A cysteine sits at the base of the site addressed here, on a dual specificity protein phosphatase from Euteleosteomorpha. In this enzyme family, that cysteine begins a catalytic loop that cradles phosphate between backbone amides and an arginine.

Target sequence: MAFMSRFSRSRSSSRSPSRKDSERSSPILTVSELERLLYTGKTACNHADEVWPRLYIGDQDIASDRRELAKLGITHILNCAQTKWRGGAEYYAGMNITYHGIEAHDSPTFDMSVNFYPASEFIHKALTSGGKVLVHCTVGVSRSATLVLAYLMIRQNLTLVEAIKTVKDHRGVIPNRGFLRQLNGLDSILRESRKTSP

Starting minibinder, 85 residues: SRMEELLEEVRRARELSDEEEIRAFERVLEEIIREAEDPDVRRQARHLLRILRRFPDPASALGDFDWVISRIIMREMRYQRRRRQ

Here is the predicted structure of the unmutated complex.
């Protein structure tokens, strides 16, 4: 029938024009503007910080602290800084921890985007099973933060700016400029998909 | 100011070898611990220094350290400015 107009008659209000308006009203920021937004957040980082219910960002120290991991009740670990030589599931043997390792470098030229959906799947499965997930790298501000932001965008339907606002006051994260660029790319794809989604 | 000098040291370190850059970061972090007035900045600097010294291959994470060290220096500069008015 009529293109958008017929489709929006009575039931297109159920298709949520306000939802589309909300997505459009969320700003799109340059990398520099994203950095400035991140700088409005916390300066300090604890070894692990809860940035979303049962979702933690942390550093190498907390990932190596089996006693603290057990105390926090961590059930899933996503290691964004795995090396071929060390690490892996064996370190957590006997702790009932589900482990996944990603070999990523904190470089603006590293393609982190290949990890957005697999990492989001791991986090999503952990949280929907009632688990607590630690996403970590060395310092816990760039690689791990990038994948947590991607998860919030993909599975929680946040824009990049909304995801950053969710995280920045819980942990002083600062993804590198290349990762921010790649997150902007993801944001653009997801916004376009939401425009055409029923 | 001393924090401006440290930020310049971080910037210049980008042009050094990885080993020299790591040593520059250690030096800058030690100075922040001694000189920073903001206790949150000092705490973060201690955190970063511990991780830098314990991480088996710090060269693979130089971007992380550069970004966070620069950020906490700039935070300290704002902190000092507000206190001195």

All structures here are predicted, and every binding outcome is inferred from them, with nothing measured. The binder faces the target with helices 3 and 4 and the loop between them. Each step alters the template, meaning the best design so far, and is compared with it.

## Step 1: His47→Phe

Introduced into helix 3, His47→Phe is a predicted setback for binding. The binder's histidine hydrogen-bonds to the target's Cys45 backbone and to the target's own His47. Phenylalanine keeps a ring but cannot make these bonds, which may be why the variant has no reliable pose.

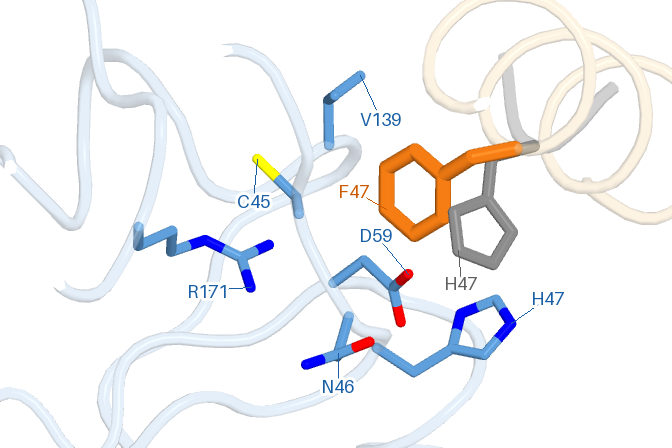
His47→Phe near target Cys45, Asn46 and His47, with the old side chain gray, the new one orange and target residues blue. Dashes in these pictures mark polar contacts in a single prediction; a bond that most other predictions lack is treated as absent in the text.

## Step 2: Phe65→Gln and Arg75→Phe

The variant with Phe65→Gln and Arg75→Phe is predicted to bind far less strongly than the template. On helix 4, Phe65 rests against target Val139, while Arg75 hydrogen-bonds to target Thr43 and the Gly41 backbone. The variant cannot be placed with confidence, and either the lost hydrophobic contact or the lost polar ones could be responsible.

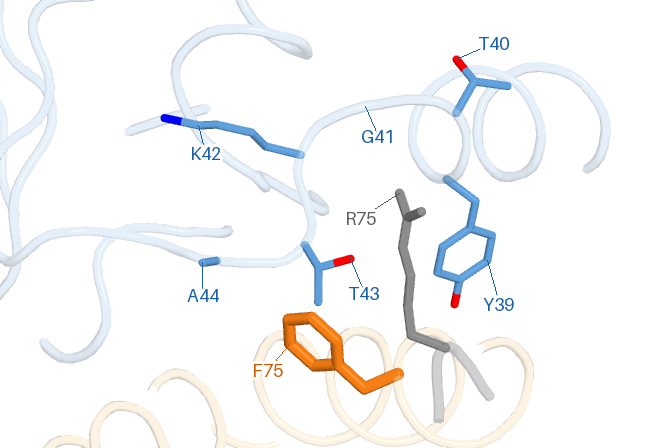
Arg75→Phe, overlaid on the template's pose, near target Gly41 and Thr43.

## Step 3: Glu8→Arg and Gln44→Glu

Glu8→Arg with Gln44→Glu is computed to be unfavorable. Glu8, on helix 1, has no lasting target contact, whereas Gln44, on helix 3, hydrogen-bonds to the backbone of target Cys45. The variant's pose is uncertain, and neither change can be singled out.

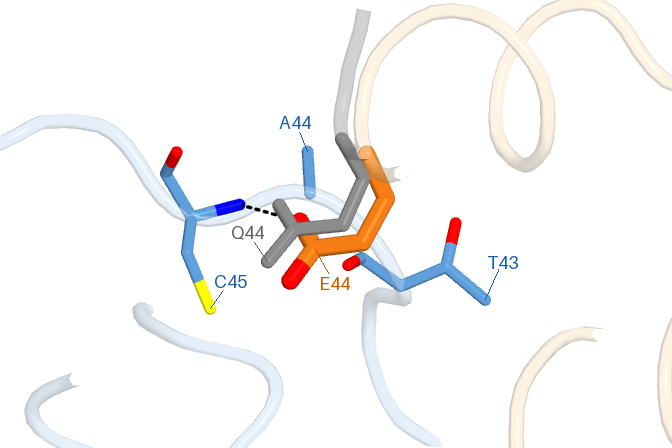
Gln44→Glu beside target Thr43, Ala44 and Cys45.

## Step 4: Asp64→Lys and Arg75→Gln

Together, Asp64→Lys and Arg75→Gln are a large setback for predicted binding. Asp64, on helix 4, forms a salt bridge with target Arg143. Lysine reverses that charge, and glutamine shortens the binder's reach toward target Gly41 and Thr43. Both may matter, but no dependable pose emerges.

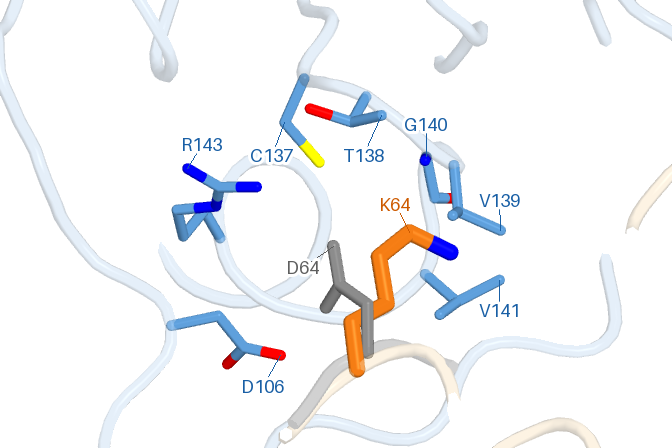
Asp64→Lys, overlaid on the template's pose, near target Asp106, Cys137 and Arg143.

## Step 5: His47→Asn

The His47→Asn variant is expected to bind about as strongly as the template. Asparagine keeps the hydrogen bond to the target's Cys45 backbone and still touches target His47, though without bonding to it. Set beside phenylalanine, this suggests that hydrogen bonding matters more here than a ring. The change is not kept.

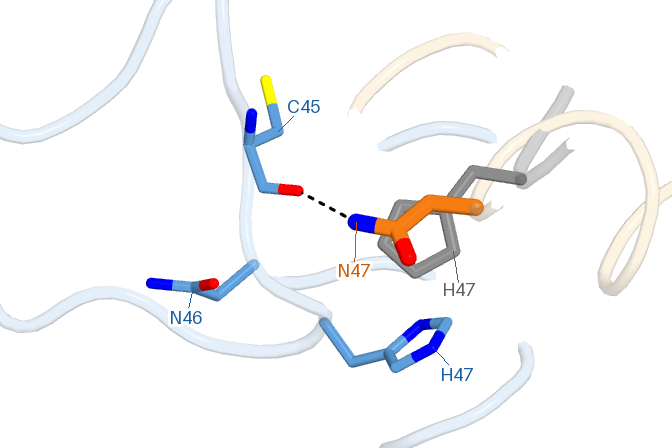
His47→Asn beside target Cys45, Asn46 and His47.

## Step 6: Arg50→Tyr and Arg75→Gln

Arg50→Tyr with Arg75→Gln is modelled as strongly unfavorable. Arg50, on helix 3, pairs with target Asp61 and hydrogen-bonds to target His47. Tyrosine cannot supply the charge, and the variant's placement is unresolved. Every variant lacking Arg75 so far fares badly, but each carries a second change.

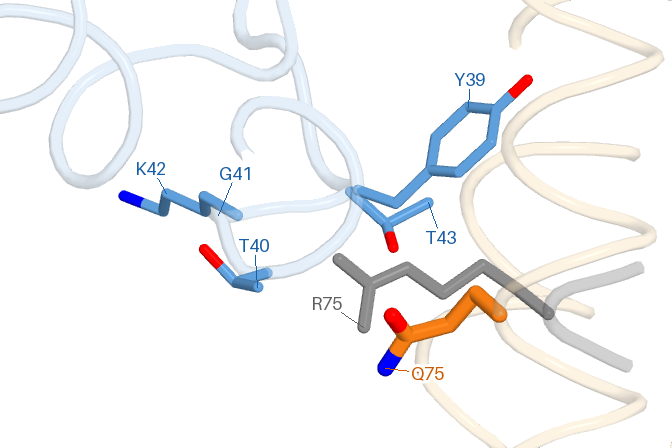
Arg75→Gln near target Gly41, Lys42 and Thr43.

## Step 7: Asp40→Asn

In helix 3, Asp40→Asn is a predicted setback. Asp40 has no consistent target contact and the variant has no trustworthy pose, so the contacts do not explain this result.

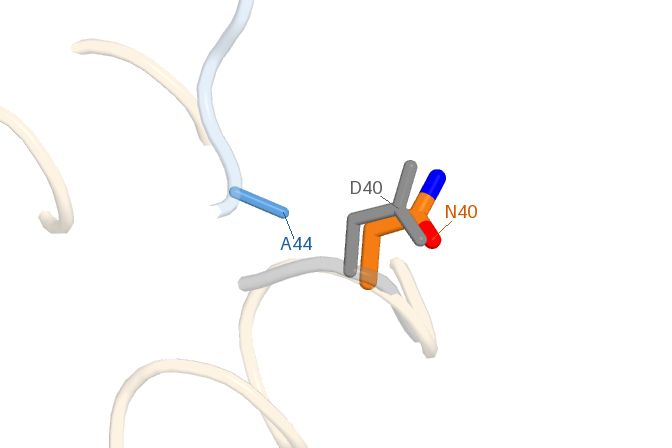
Asp40→Asn, overlaid on the template's pose, near target Ala44.

## Step 8: Asp64→Lys

With Asp64→Lys alone, the binder is predicted to bind far less strongly than the template. No reliable pose is found, plausibly because a positive side chain now faces target Arg143 in place of its salt-bridge partner. This change could by itself account for step 4.

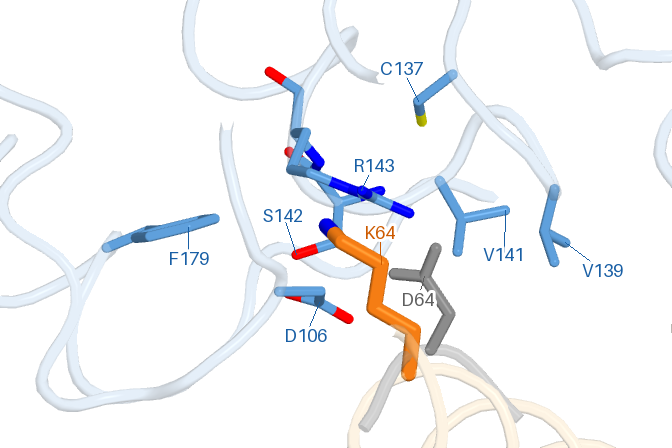
Asp64→Lys, overlaid on the template's pose, near target Cys137, Ser142 and Arg143.

## Step 9: Asp64→Glu

Asp64→Glu is computed to be strongly favorable. Glutamate keeps the salt bridge to target Arg143 and, being one carbon longer, also hydrogen-bonds to the backbone of target Val141 and Ser142. It probably imitates phosphate in the catalytic loop, outweighing the like charge of nearby target Asp106.

The pose shifts too: binder Phe55 trades target Thr138 for Asp61, and binder Arg71 trades a backbone bond at target Leu38 for one at Gly41. This variant replaces the starting design as the template.

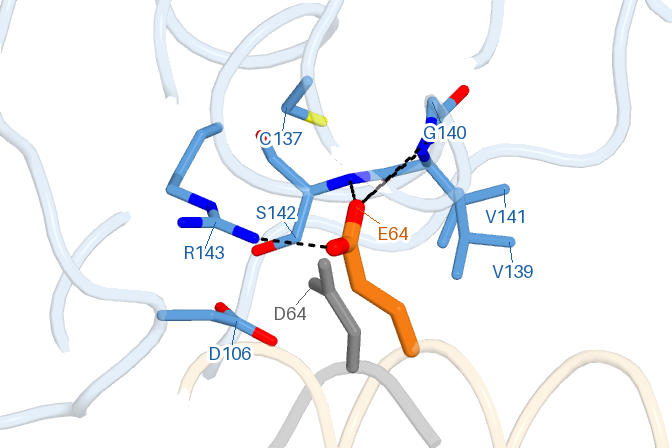
Asp64→Glu among target Cys137, Val141, Ser142 and Arg143.

## Step 10: His47→Arg and Ser60→Asp

Introduced together, His47→Arg and Ser60→Asp improve predicted binding. In the template, binder His47 contacts only target His47. Arginine adds a salt bridge to target Asp59 and bonds to the Cys45 and Val139 backbones, despite lying near target Arg171.

On helix 4, Ser60 only grazes the target, whereas aspartate hydrogen-bonds to target His105 and pairs with Arg143. Either change could supply the gain, and both are carried forward.

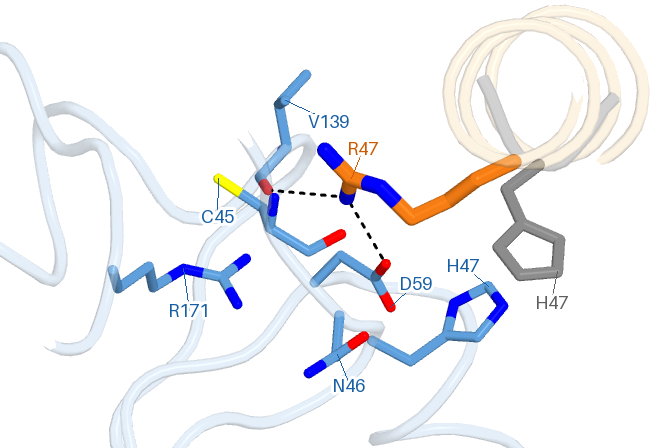
His47→Arg among target Cys45, Asp59, Val139 and Arg171.

## Step 11: Asp40→Glu and Trp67→Val

The variant with Asp40→Glu and Trp67→Val is expected to bind more strongly than the template. The longer Glu40 reaches target Ala44. On helix 4, valine keeps tryptophan's contact with target Ile174 but gives up Tyr39, while binder Arg71 moves a backbone bond from target Tyr39 to Leu38. Added reach or reduced bulk may be helping, and both changes join the template.

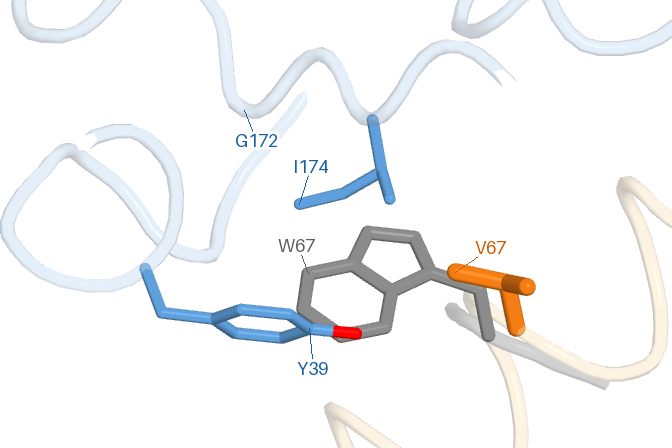
Trp67→Val near target Tyr39, Gly172 and Ile174.

## Step 12: Gln44→Glu and Phe55→Asp

Gln44→Glu with Phe55→Asp has essentially no predicted effect. Glu44 retains a hydrogen bond to the target's Cys45 backbone. In the binder's loop, Phe55 lies against target Gln60, Asp61, Ser64 and Arg86, and aspartate exchanges this packing for a salt bridge to Arg86, which may compensate. Neither change is kept.

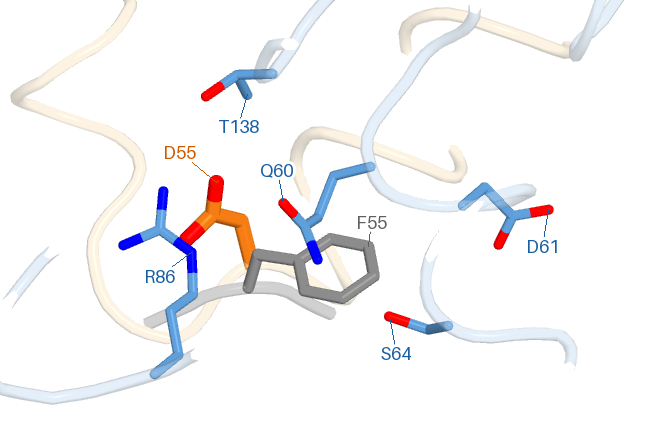
Phe55→Asp near target Gln60, Asp61, Ser64 and Arg86.

## Step 13: Arg43→Ser and Glu64→Tyr

In combination, Arg43→Ser and Glu64→Tyr are a large setback for modelled binding. Arg43, on helix 3, hydrogen-bonds to target Asn46, and Glu64 occupies the catalytic loop. The variant has no credible pose. A bulky, neutral tyrosine seems ill suited to an anion pocket, though the serine may contribute.

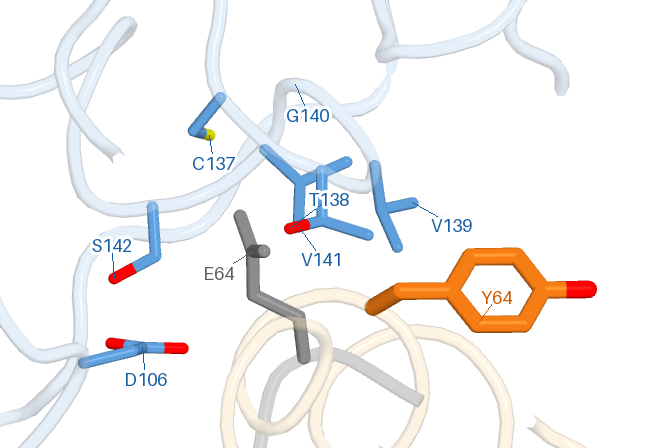
Glu64→Tyr beside target Asp106, Cys137, Val141 and Ser142.

## Step 14: Glu40→Val and Glu64→Asn

The variant with Glu40→Val and Glu64→Asn is predicted to bind less strongly than the template. Val40 only brushes target Ala44. Asn64 loses the salt bridge to target Arg143 and the bonds to the catalytic loop, contacting target Ile174 and Asn176 instead. Leaving the pocket is the likelier cause, but it is not isolated here.

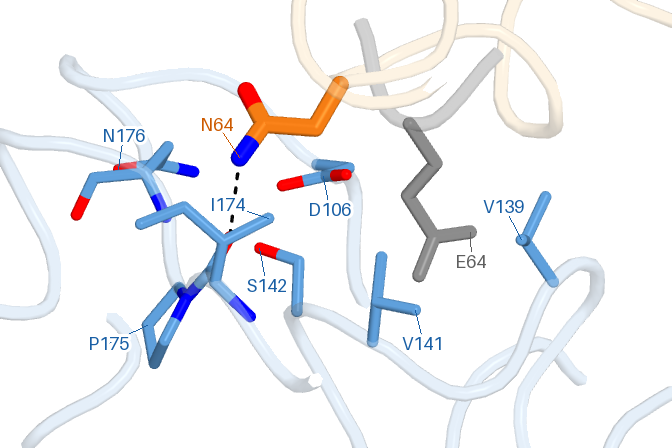
Glu64→Asn among target Val141, Ser142, Ile174 and Asn176.

## Step 15: Arg54→Glu

Arg54→Glu has no appreciable computed effect. Arg54, on helix 3, forms a salt bridge with target Asp61, while glutamate finds no steady partner. The bridge may be dispensable because binder Arg50 also pairs with Asp61. The template keeps arginine.

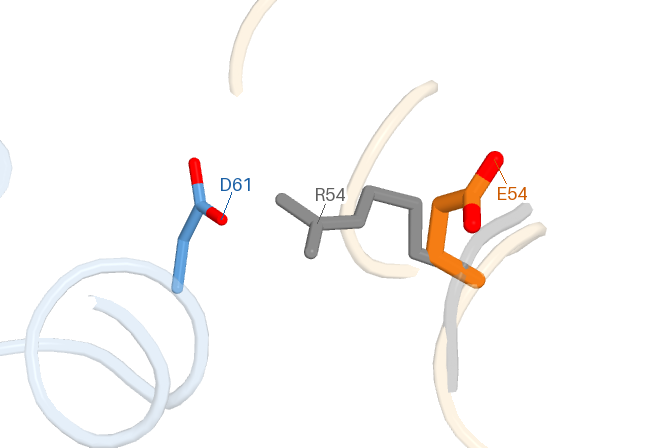
Arg54→Glu near target Asp61.

## Step 16: Asp60→Ser

Introduced into the template, Asp60→Ser is neutral for predicted binding. Serine loses the hydrogen bond to target His105 but still rests against it, and gains backbone-mediated bonds with target Asp106 and Arg143. This hints that Arg47 supplies most of the gain in step 10, although the background now differs. Asp60 stays.

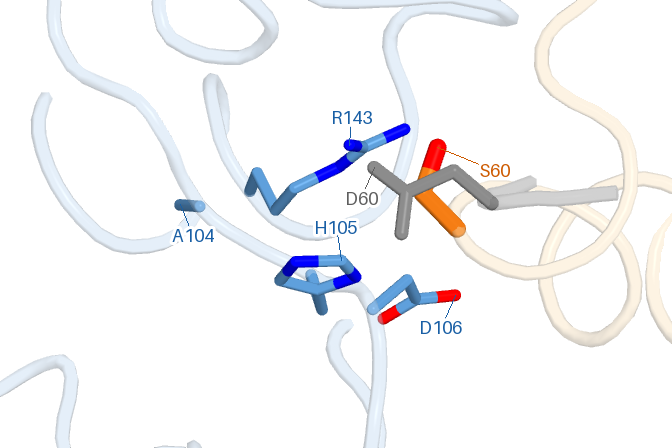
Asp60→Ser near target His105, Asp106 and Arg143.

## Step 17: Arg71→Gly and Arg78→Ser

With Arg71→Gly and Arg78→Ser, both on helix 4, the binder is expected to bind less strongly than the template. Arg71 hydrogen-bonds to the backbone of target Leu38, Gly41 and Lys42, whereas Arg78 merely skims target Thr43. Neither replacement holds a contact, and binder Arg75 also loses touch with Thr43. Losing Arg71 probably matters more, and glycine may loosen the helix, but the changes are not separated. Neither is kept.

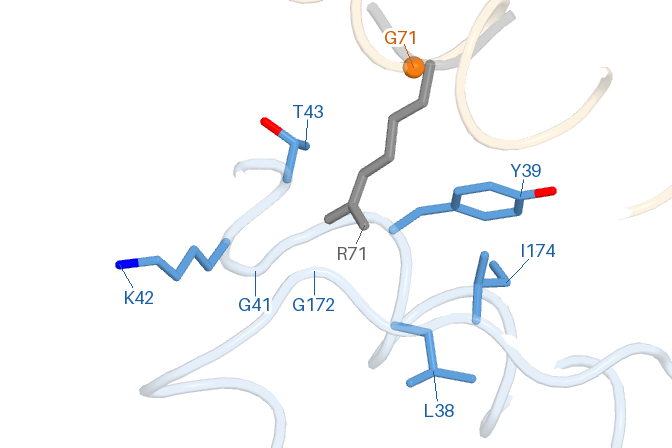
Arg71→Gly near target Leu38, Tyr39, Gly41 and Lys42.

## The resulting design

The best design overall is the template from step 11, which carries Asp40→Glu, His47→Arg, Ser60→Asp, Asp64→Glu and Trp67→Val. Its interface is confidently modelled, and its predicted binding is far better than that of the starting design.

Final sequence: SRMEELLEEVRRARELSDEEEIRAFERVLEEIIREAEDPEVRRQARRLLRILRRFPDPADALGEFDVVISRIIMREMRYQRRRRQ

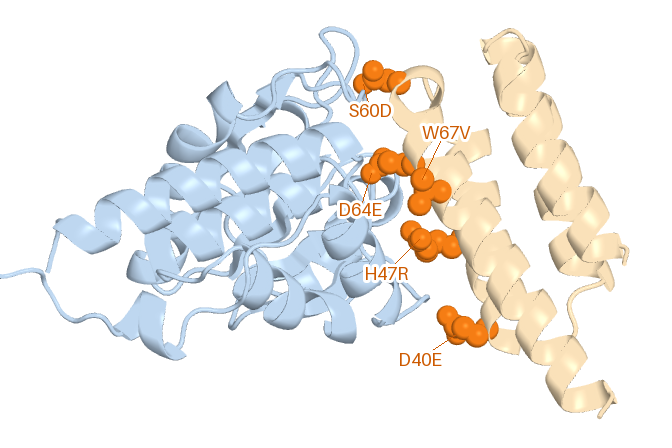
The whole final complex, with the target pale blue, the binder pale orange and side chains that differ from the start as orange spheres.

## What this target wants

Above all, the predictions favor glutamate at binder position 64, an acid long enough to reach the catalytic loop's backbone while pairing with target Arg143. At binder position 47 they favor a hydrogen-bonding side chain, probably best an arginine that also reaches target Asp59.

Binder arginines at 50, 71 and 75 appear worth keeping, and Glu40 with Val67 is favored, though all of this rests on paired changes. The binder's Phe65, Val67 and Val68 provide hydrophobic cover for target Val139, Ile174 and Val141. Binder positions 54 and 60 tolerate the alternatives tried, as do 44 and 55 when changed together.

The predictions argue against phenylalanine at 47, asparagine at 40 and, most clearly, lysine at 64. Neutral side chains at 64, tried only alongside other changes, also look best avoided.